The target is a short chain dehydrogenase from Gammaproteobacteria, and the sequence used here may be only one domain of it. Enzymes of this large family typically carry out oxidation and reduction reactions with the help of a nicotinamide cofactor.

Target sequence: MSVLITGSTDGIGLATAKQLVGQGVDVALHGRNPDKLDAALADVKGVSKGSTVTAFAADLSDLEQVASLAETVLYWTAAAPRGF

The binder is a 71-residue minibinder built from helices.

Starting design: PSEQDIKDNLDEQRKFKDAFIEAAKGMSAGKRRMLKANVKAHFDAVMVTLKDHPEAQAQIQSFWNEFNAAV

Structure prediction before any mutation:
């Protein structure tokens, strides 16, 4: 199962993402700030036990970015990458 | 987590819920089912992180109920 966690660059979202990868769940991180997102990605990958961790930057107040994020998540979930 | 961290997270979850309800309007029934499964897993995971915060959990449950009814 692959799960998107929005607002996962710090705080409760980051903690949620770490919990899931610790359980072997594949996780997509999300945040608006690309620098914070890159830092969160490295942090979560550091505690992953073989789960795939990826990241999608999006501004949830922008309807076009939201639509793109939703479609990307569906495609990523169906295609769930393996072996990186 | 501080009360402010929880408030910030709940604001983000509300934005996510509203945004994905809107995104779902253009989706086929099959895509909506896949989206619902992912969104439910998202909220379930947040509920676990908020295990010591029942008022916040109640708000997350409300967001899921709204999403599930709308999509």
């Amino acid at each position: 199962m692959s799960v998107l966690i929005t607002g996962s660059t710090d705080g409760i979202g980051l903690a949620t993402a770490k919990q899931l990868v610790g359980q072997g769940v594949d996780v997509a991180l999300h945040g608006r700030n690309p620098d914070k997102l890159d830092a969160a990605l490295a942090d979560v990958k550091g505690v992953s036990k073989g789960s795939t961790v990826t990241a999608f930057a999006a501004d949830l107040s922008d309807l076009e970015q939201v639509a793109s994020l939703a479609e990307t998540v569906l495609y990523w979930t169906a295609a769930a990458p393996r072996g990186f | 987590p501080s009360e402010q961290d929880i408030k910030d997270n709940l604001d983000e979850q509300r934005k996510f819920k509203d945004a994905f309800i809107e995104a779902a309007k253009g989706m086929s029934a099959g895509k909506r089912r896949m989206l619902k499964a992912n969104v439910k897993a998202h909220f379930d995971a947040v509920m676990v992180t908020l295990k010591d915060h029942p008022e916040a959990q109640a708000q997350i449950q409300s967001f899921w109920n709204e999403f599930n009814a709308a999509v």

In the starting design, helix 1, helix 2 and the loop joining them lie against the target. Phe20 of the binder, on helix 1, reaches the target's Leu4, Val66, Leu69 and Ala70. On helix 2, the binder's Lys31 forms a salt bridge with the target's Glu71, His42 hydrogen-bonds through its side chain to the backbone of Leu4, and Thr49 hydrogen-bonds to Thr16. Near the start of the chain, the binder's Pro1, Ile6 and Asn9 gather around the target's Ile12. Helix 3 makes no listed contact. The structures and the effects on binding described here all come from a structure prediction model and its scoring of the interface; none was measured.

Each step is compared with the parent sequence, the best design so far. At first that is the starting design.

Problem: Met27 to Asn is the replacement. Met27 sits in the loop between helices 1 and 2, against the target's Ala70 and Leu74. What happens when this long nonpolar side chain becomes a shorter polar one?

Solution: Computed binding stays about level, and the parent sequence is kept. Asn27 has only marginal contact with the target's Glu71 and Leu74. The nonpolar contact of Met27 probably contributes little at this spot.

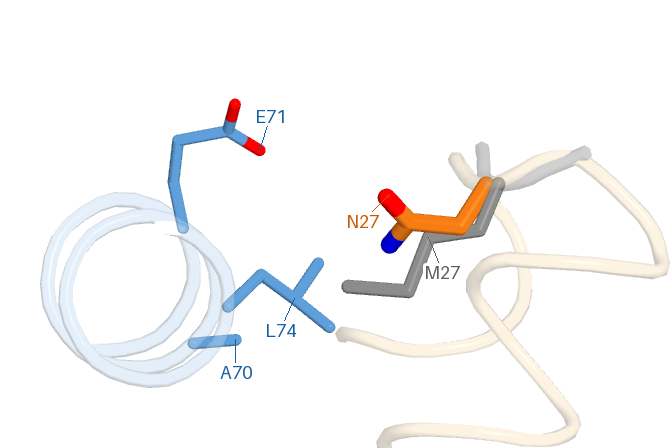
Met27 to Asn in the binder's loop, with the old side chain in gray, the new one in orange and the target's Ala70, Glu71 and Leu74 in blue. In every panel, a dashed line is a polar contact in that particular model; some don't hold up in repeat predictions, and the text doesn't count them.

Problem: Two replacements come together on helix 2, Ala37 to Phe and His42 to Leu. Ala37 has no steady contact with the target. His42 hydrogen-bonds to the backbone of the target's Leu4 and lies against Ile5 and Thr6. How does the pair fare?

Solution: It ranks far lower, so neither replacement is carried forward. The model no longer places the binder reliably, and no new contacts can be read. Leucine cannot hydrogen-bond through its side chain, which may be part of the trouble, but the added bulk of Phe37 could matter as well.

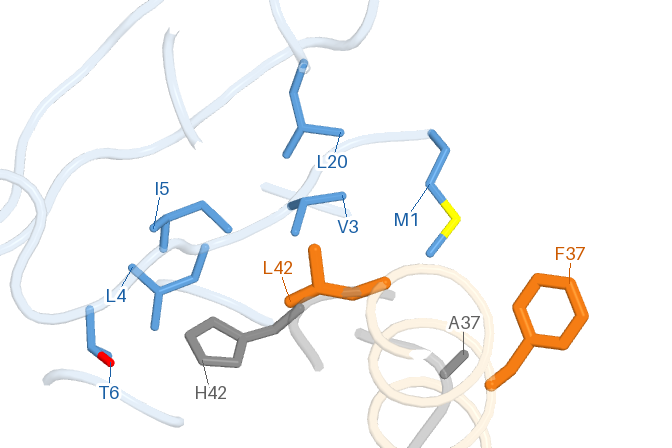
Ala37 to Phe and His42 to Leu, laid onto the earlier design's pose near the target's Val3, Leu4, Ile5 and Thr6.

Problem: Gln4 to Glu is the replacement, near the start of helix 1. Gln4 has no steady contact with the target. Does a negative charge here change anything?

Solution: Hardly. The variant scores about the same in the prediction, and the parent sequence stands. Glu4 has no steady contact either, so there is probably little for the charge to act on.

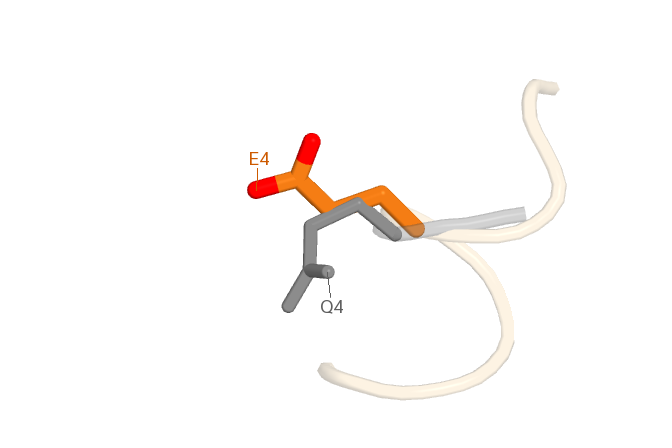
Gln4 to Glu on helix 1 of the binder, where no target residue is close enough to be drawn.

Problem: Ile6 to Trp is the replacement. Ile6, on helix 1, rests against the target's Ile12. Is a much larger aromatic side chain useful there?

Solution: The variant is a poorer predicted binder, and the parent sequence remains. Trp6 still meets Ile12, but the binder's Thr49 loses its own contact with that same residue. The likely reason is size: the larger ring system seems to fit less well.

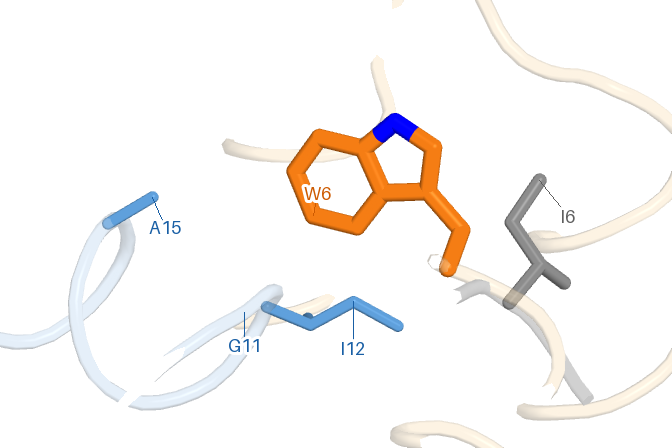
Ile6 to Trp on helix 1, beside the target's Gly11, Ile12 and Ala15.

Problem: Asn38 to Val is the replacement. From helix 2, the side chain of Asn38 hydrogen-bonds to the backbone of the target's Ser2 and Leu4. What follows when those bonds are given up for a nonpolar side chain?

Solution: Computed binding goes up, and Val38 joins the parent sequence. The new side chain nestles against the target's Val73. Two nonpolar side chains in contact probably suit this spot better than the polar asparagine did.

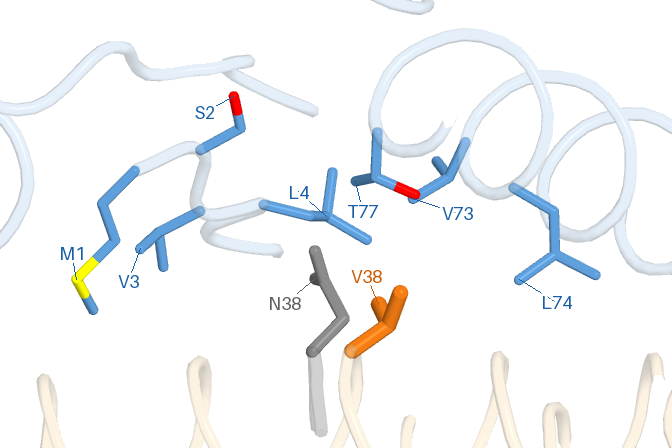
Asn38 to Val on helix 2, near the target's Ser2, Leu4, Val73 and Leu74.

Problem: Phe20 to Asn is the replacement. Phe20, on helix 1, touches the target's Leu4, Val66, Leu69 and Ala70. Can a small polar residue stand in for it?

Solution: The variant comes out far behind in the prediction, and Phe20 stays. The model offers no dependable placement, so contacts for Asn20 cannot be described. Asparagine is too small and too polar to replace the aromatic ring among these nonpolar residues, which probably explains the drop.

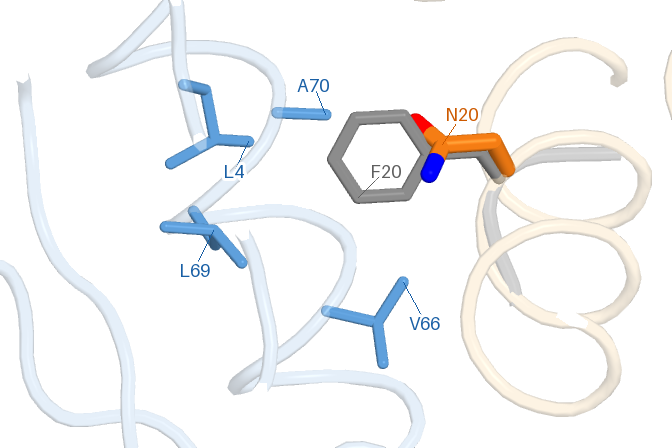
Phe20 to Asn, laid onto the earlier design's pose beside the target's Leu4, Val66, Leu69 and Ala70.

Problem: Two replacements are made at once, Gln13 to Thr on helix 1 and Thr49 to Leu on helix 2. Gln13 only grazes the target's Thr6. Thr49 touches Ile12 and hydrogen-bonds to Thr16 and Gln19. What does the pair do?

Solution: It is a far poorer predicted binder, and the parent sequence is unchanged. Leu49 meets the target's Ile12, Ala15 and Thr16, while Thr13 has no steady contact. Elsewhere, the binder's Glu22, Met27 and Met34 lose contacts with Leu63, Ala70 and Leu74 respectively. The lost hydrogen bonds of Thr49 may contribute, though the pair does not separate the two effects.

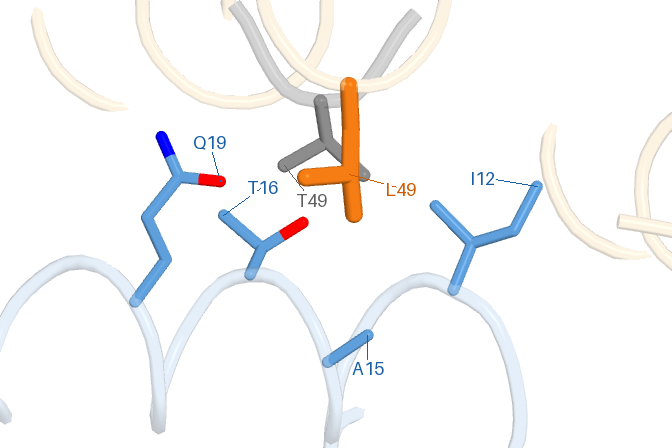
Thr49 to Leu on helix 2, close to the target's Ile12, Ala15, Thr16 and Gln19.

Problem: Ala19 to Pro is the replacement. Ala19 lies within helix 1, against the target's Val66. Can proline take its place?

Solution: The variant ranks far lower, and Ala19 is kept. Pro19 touches both Leu60 and Val66 of the target, and the binder's Phe16 gains contact with Leu60. Phe20, however, trades Leu4 and Ala70 for Thr6, and Met27 leaves Ala70. Proline fits poorly inside a helix, so a disturbed helix 1 is the likely cause.

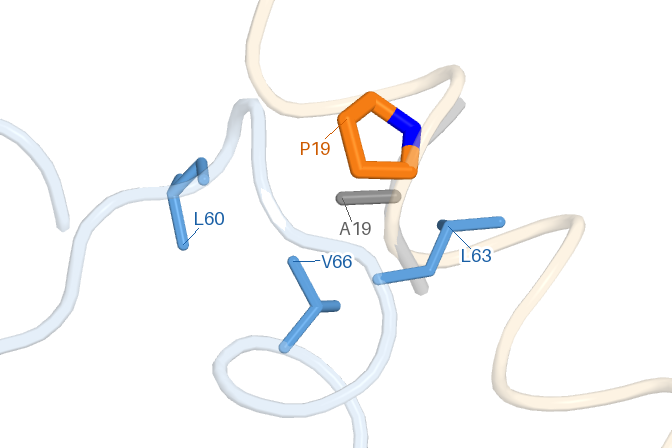
Ala19 to Pro on helix 1, facing the target's Leu60, Leu63 and Val66.

Problem: Ala45 to Arg is the replacement. Ala45, on helix 2, sits against the target's Leu20. What does a long, positively charged side chain do in its place?

Solution: Computed binding goes down by a large margin, and Ala45 remains. Arg45 reaches the target's Val3 and Leu20. The binder's Gln13 gains a hydrogen bond to Thr6 and Val38 gains contact with Thr77, but Phe20, Met27 and Met34 lose contacts with Leu4, Ala70 and Leu74. Arginine is probably too large and too charged for this nonpolar spot.

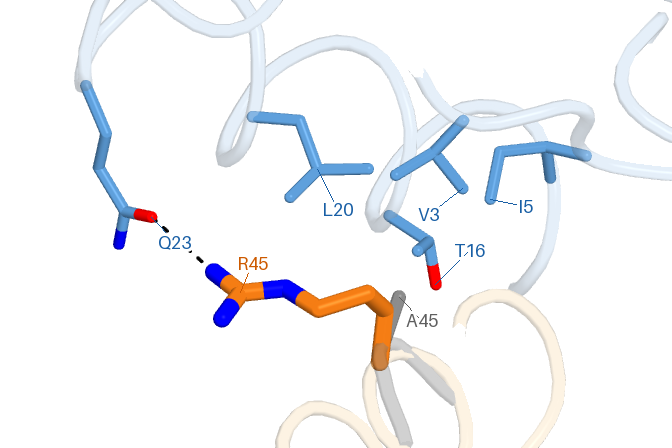
Ala45 to Arg on helix 2, near the target's Val3, Ile5, Thr16 and Leu20.

Problem: Two replacements arrive together, Val46 to Leu on helix 2 and Trp64 to Leu on helix 3. Val46 has only slight contact with the target's Thr16, and Trp64 has no steady contact. Does the pair change the prediction?

Solution: It comes out ahead, and both leucines enter the parent sequence. Leu46 makes firmer contact with Thr16, and the binder's Gln13 now hydrogen-bonds to Thr6, while Thr49 loses touch with Ile12. Leu64 still has no steady contact. The greater reach of Leu46 may help, but the share of each replacement is unknown.

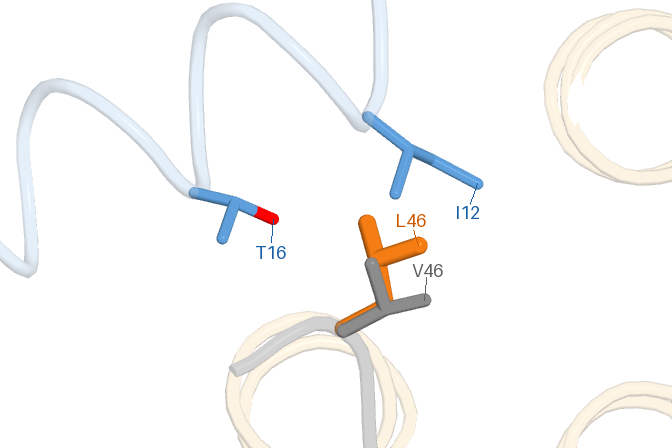
Val46 to Leu on helix 2, next to the target's Ile12 and Thr16.

Problem: On helix 1, Glu12 to Asp and Phe20 to His are replaced together. Glu12 touches the target's Gly7, and Phe20 touches Leu4, Leu69 and Ala70. Can a shorter acid and a more polar ring do the same work?

Solution: The pair is a far poorer predicted binder, so both original residues stay. The pose is too uncertain to yield contacts. Histidine is aromatic but more polar than phenylalanine, which may count against it among nonpolar residues; the part played by Asp12 cannot be told apart.

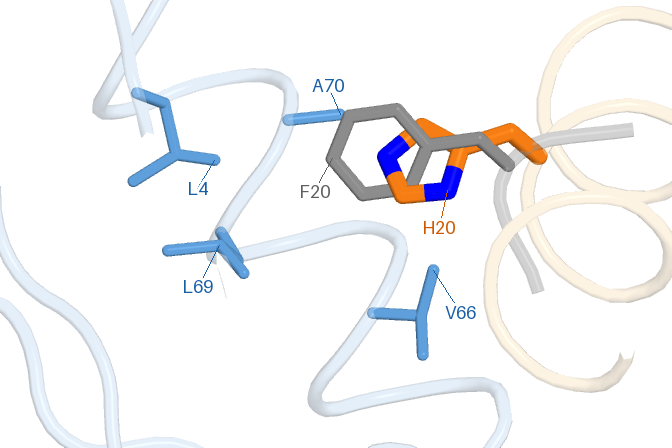
Phe20 to His on helix 1, shown with the target's Leu4, Val66, Leu69 and Ala70.

Problem: Lys15 to Arg is the replacement. Lys15, on helix 1, brushes the target's Leu60. Does it matter which positively charged residue sits here?

Solution: Apparently not: the two rank about equal, and Lys15 is kept. Arg15 has the same slight contact with Leu60. Charge is preserved and the contact is minor, which fits the lack of change.

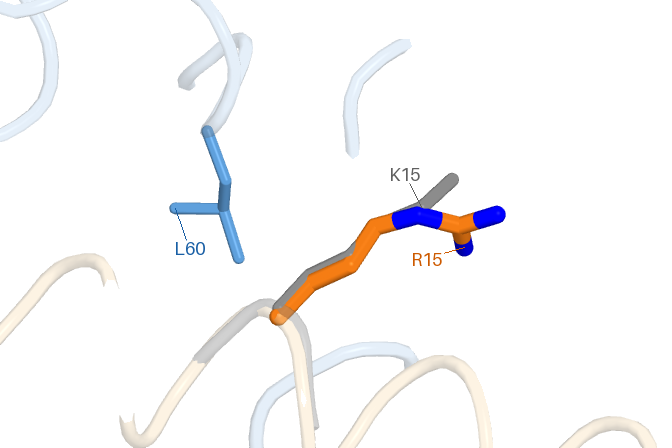
Lys15 to Arg on helix 1, beside the target's Leu60.

Problem: Ala19 to Asn on helix 1 is combined with Ala41 to Leu on helix 2. Ala19 rests on the target's Val66, and Ala41 lightly touches Met1 and Val3. Are two larger side chains an improvement?

Solution: The pair ranks lower, and both alanines remain. The gains look good on paper: the side chain of Asn19 hydrogen-bonds to the backbone of the target's Leu60 and touches Leu63 and Val66, while Leu41 settles on Met1 and Val3. The binder's Glu12 loses Gly7. Added bulk may be the problem, but these contacts do not settle it, nor do they show which replacement is responsible.

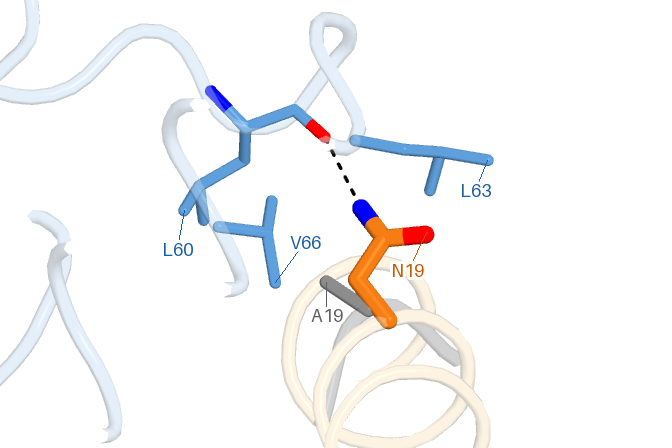
Ala19 to Asn on helix 1, near the target's Leu60, Leu63 and Val66.

Problem: Phe20 to Glu is the replacement. Phe20 still touches the target's Leu4, Leu69 and Ala70 from helix 1. How does a negative charge fare here?

Solution: Computed binding goes down sharply, and Phe20 stays. No reliable pose emerges, so Glu20 has no contacts to report. A charged side chain is a poor match for nonpolar neighbors, which is the probable reason.

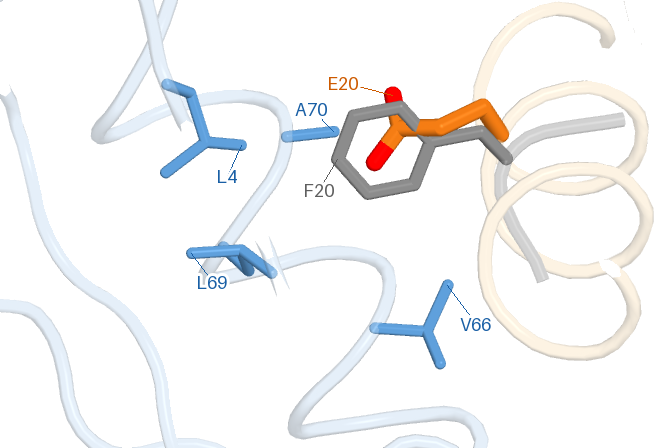
Phe20 to Glu on helix 1, with the target's Leu4, Val66, Leu69 and Ala70.

Problem: Ile6 to Val is the replacement. Ile6 meets the target's Ile12 from helix 1. Does trimming this nonpolar side chain matter?

Solution: The prediction barely distinguishes the two, and Ile6 is retained. Val6 has only a faint contact with Ile12. The side chain stays nonpolar and is just slightly smaller, so a small effect is unsurprising.

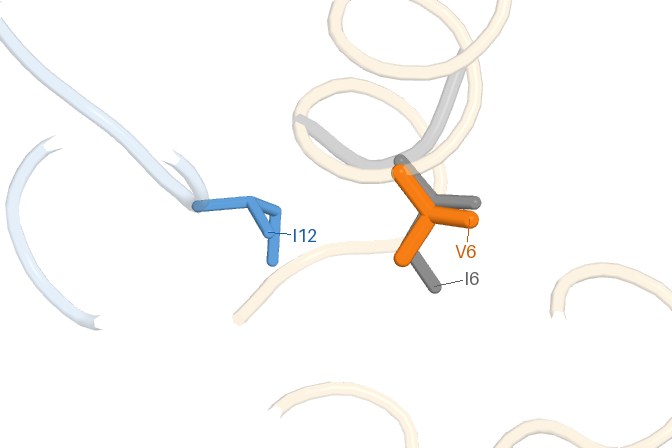
Ile6 to Val on helix 1, next to the target's Ile12.

Problem: His42 to Gln is the replacement. On helix 2, the side chain of His42 hydrogen-bonds to the backbone of the target's Leu4 and touches Ile5 and Thr6. Can a polar side chain without a ring serve as well?

Solution: It is a better predicted binder, and Gln42 enters the parent sequence. Its side chain hydrogen-bonds to both the backbone and the side chain of the target's Thr6, and it touches Leu4, Ile5 and Thr6. The binder's Glu12 also gains contact with Thr6, and Ala41 with Val3. Glutamine keeps the ability to hydrogen-bond, and its extra bonding to Thr6 may account for the gain.

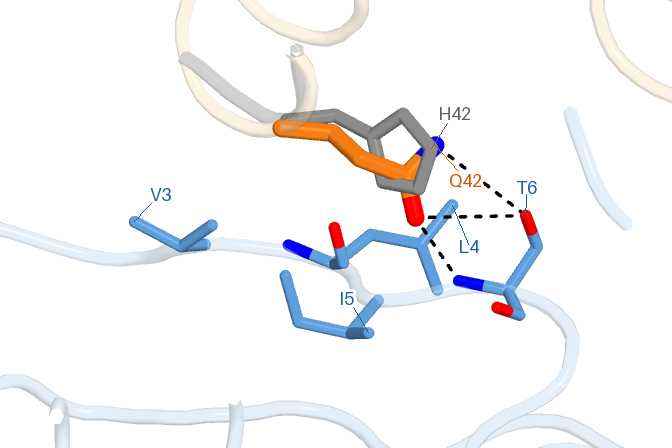
His42 to Gln on helix 2, among the target's Val3, Leu4, Ile5 and Thr6.

The last parent sequence is the best design overall. It carries Val38, Gln42, Leu46 and Leu64, and it ranks far higher than the starting design in the prediction.

Final design: PSEQDIKDNLDEQRKFKDAFIEAAKGMSAGKRRMLKAVVKAQFDALMVTLKDHPEAQAQIQSFLNEFNAAV

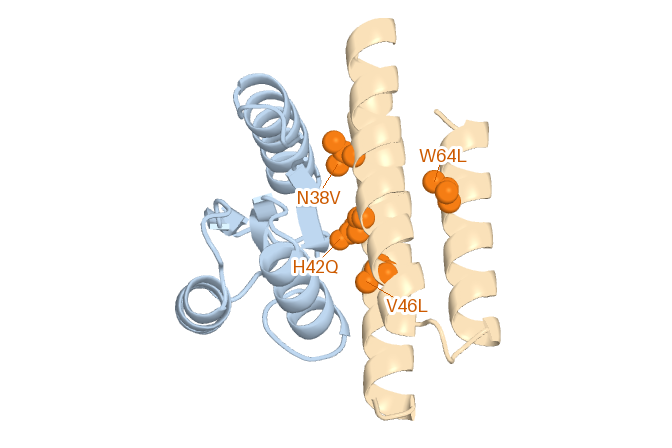
The whole final complex, with the target in pale blue, the binder in pale orange and the side chains that differ from the starting design as orange spheres.

What does this target want from a binder? The predictions favor a large nonpolar aromatic residue at position 20, facing the target's Leu69 and Ala70. Asparagine and glutamate each fare far worse there, as does histidine when paired with Asp12. At position 42, beside the target's Leu4, Ile5 and Thr6, they favor a polar side chain that can hydrogen-bond: glutamine ranks above histidine, and leucine fails in a pair with Phe37.

Position 38 favors nonpolar valine, near the target's Val73, over asparagine. Position 45 favors small alanine against Leu20, and arginine is one to avoid. Position 19 also favors alanine. Proline is strongly disfavored there, and asparagine does worse in a pair with Leu41, so the case against asparagine is less certain. Leucine at 46 and threonine at 49, both near Thr16, look sensible, but each was tested only alongside another replacement. Lys31, with its salt bridge to Glu71, was never varied; keeping it is reasonable but untested.

Other positions are more forgiving. Position 6 accepts isoleucine or valine near Ile12 but not tryptophan, while the single changes tried at 4, 15 and 27 hardly alter the prediction. The broader lesson is to match nonpolar to nonpolar, keep hydrogen bonding near Thr6, and remember that a new contact does not guarantee a better predicted binder.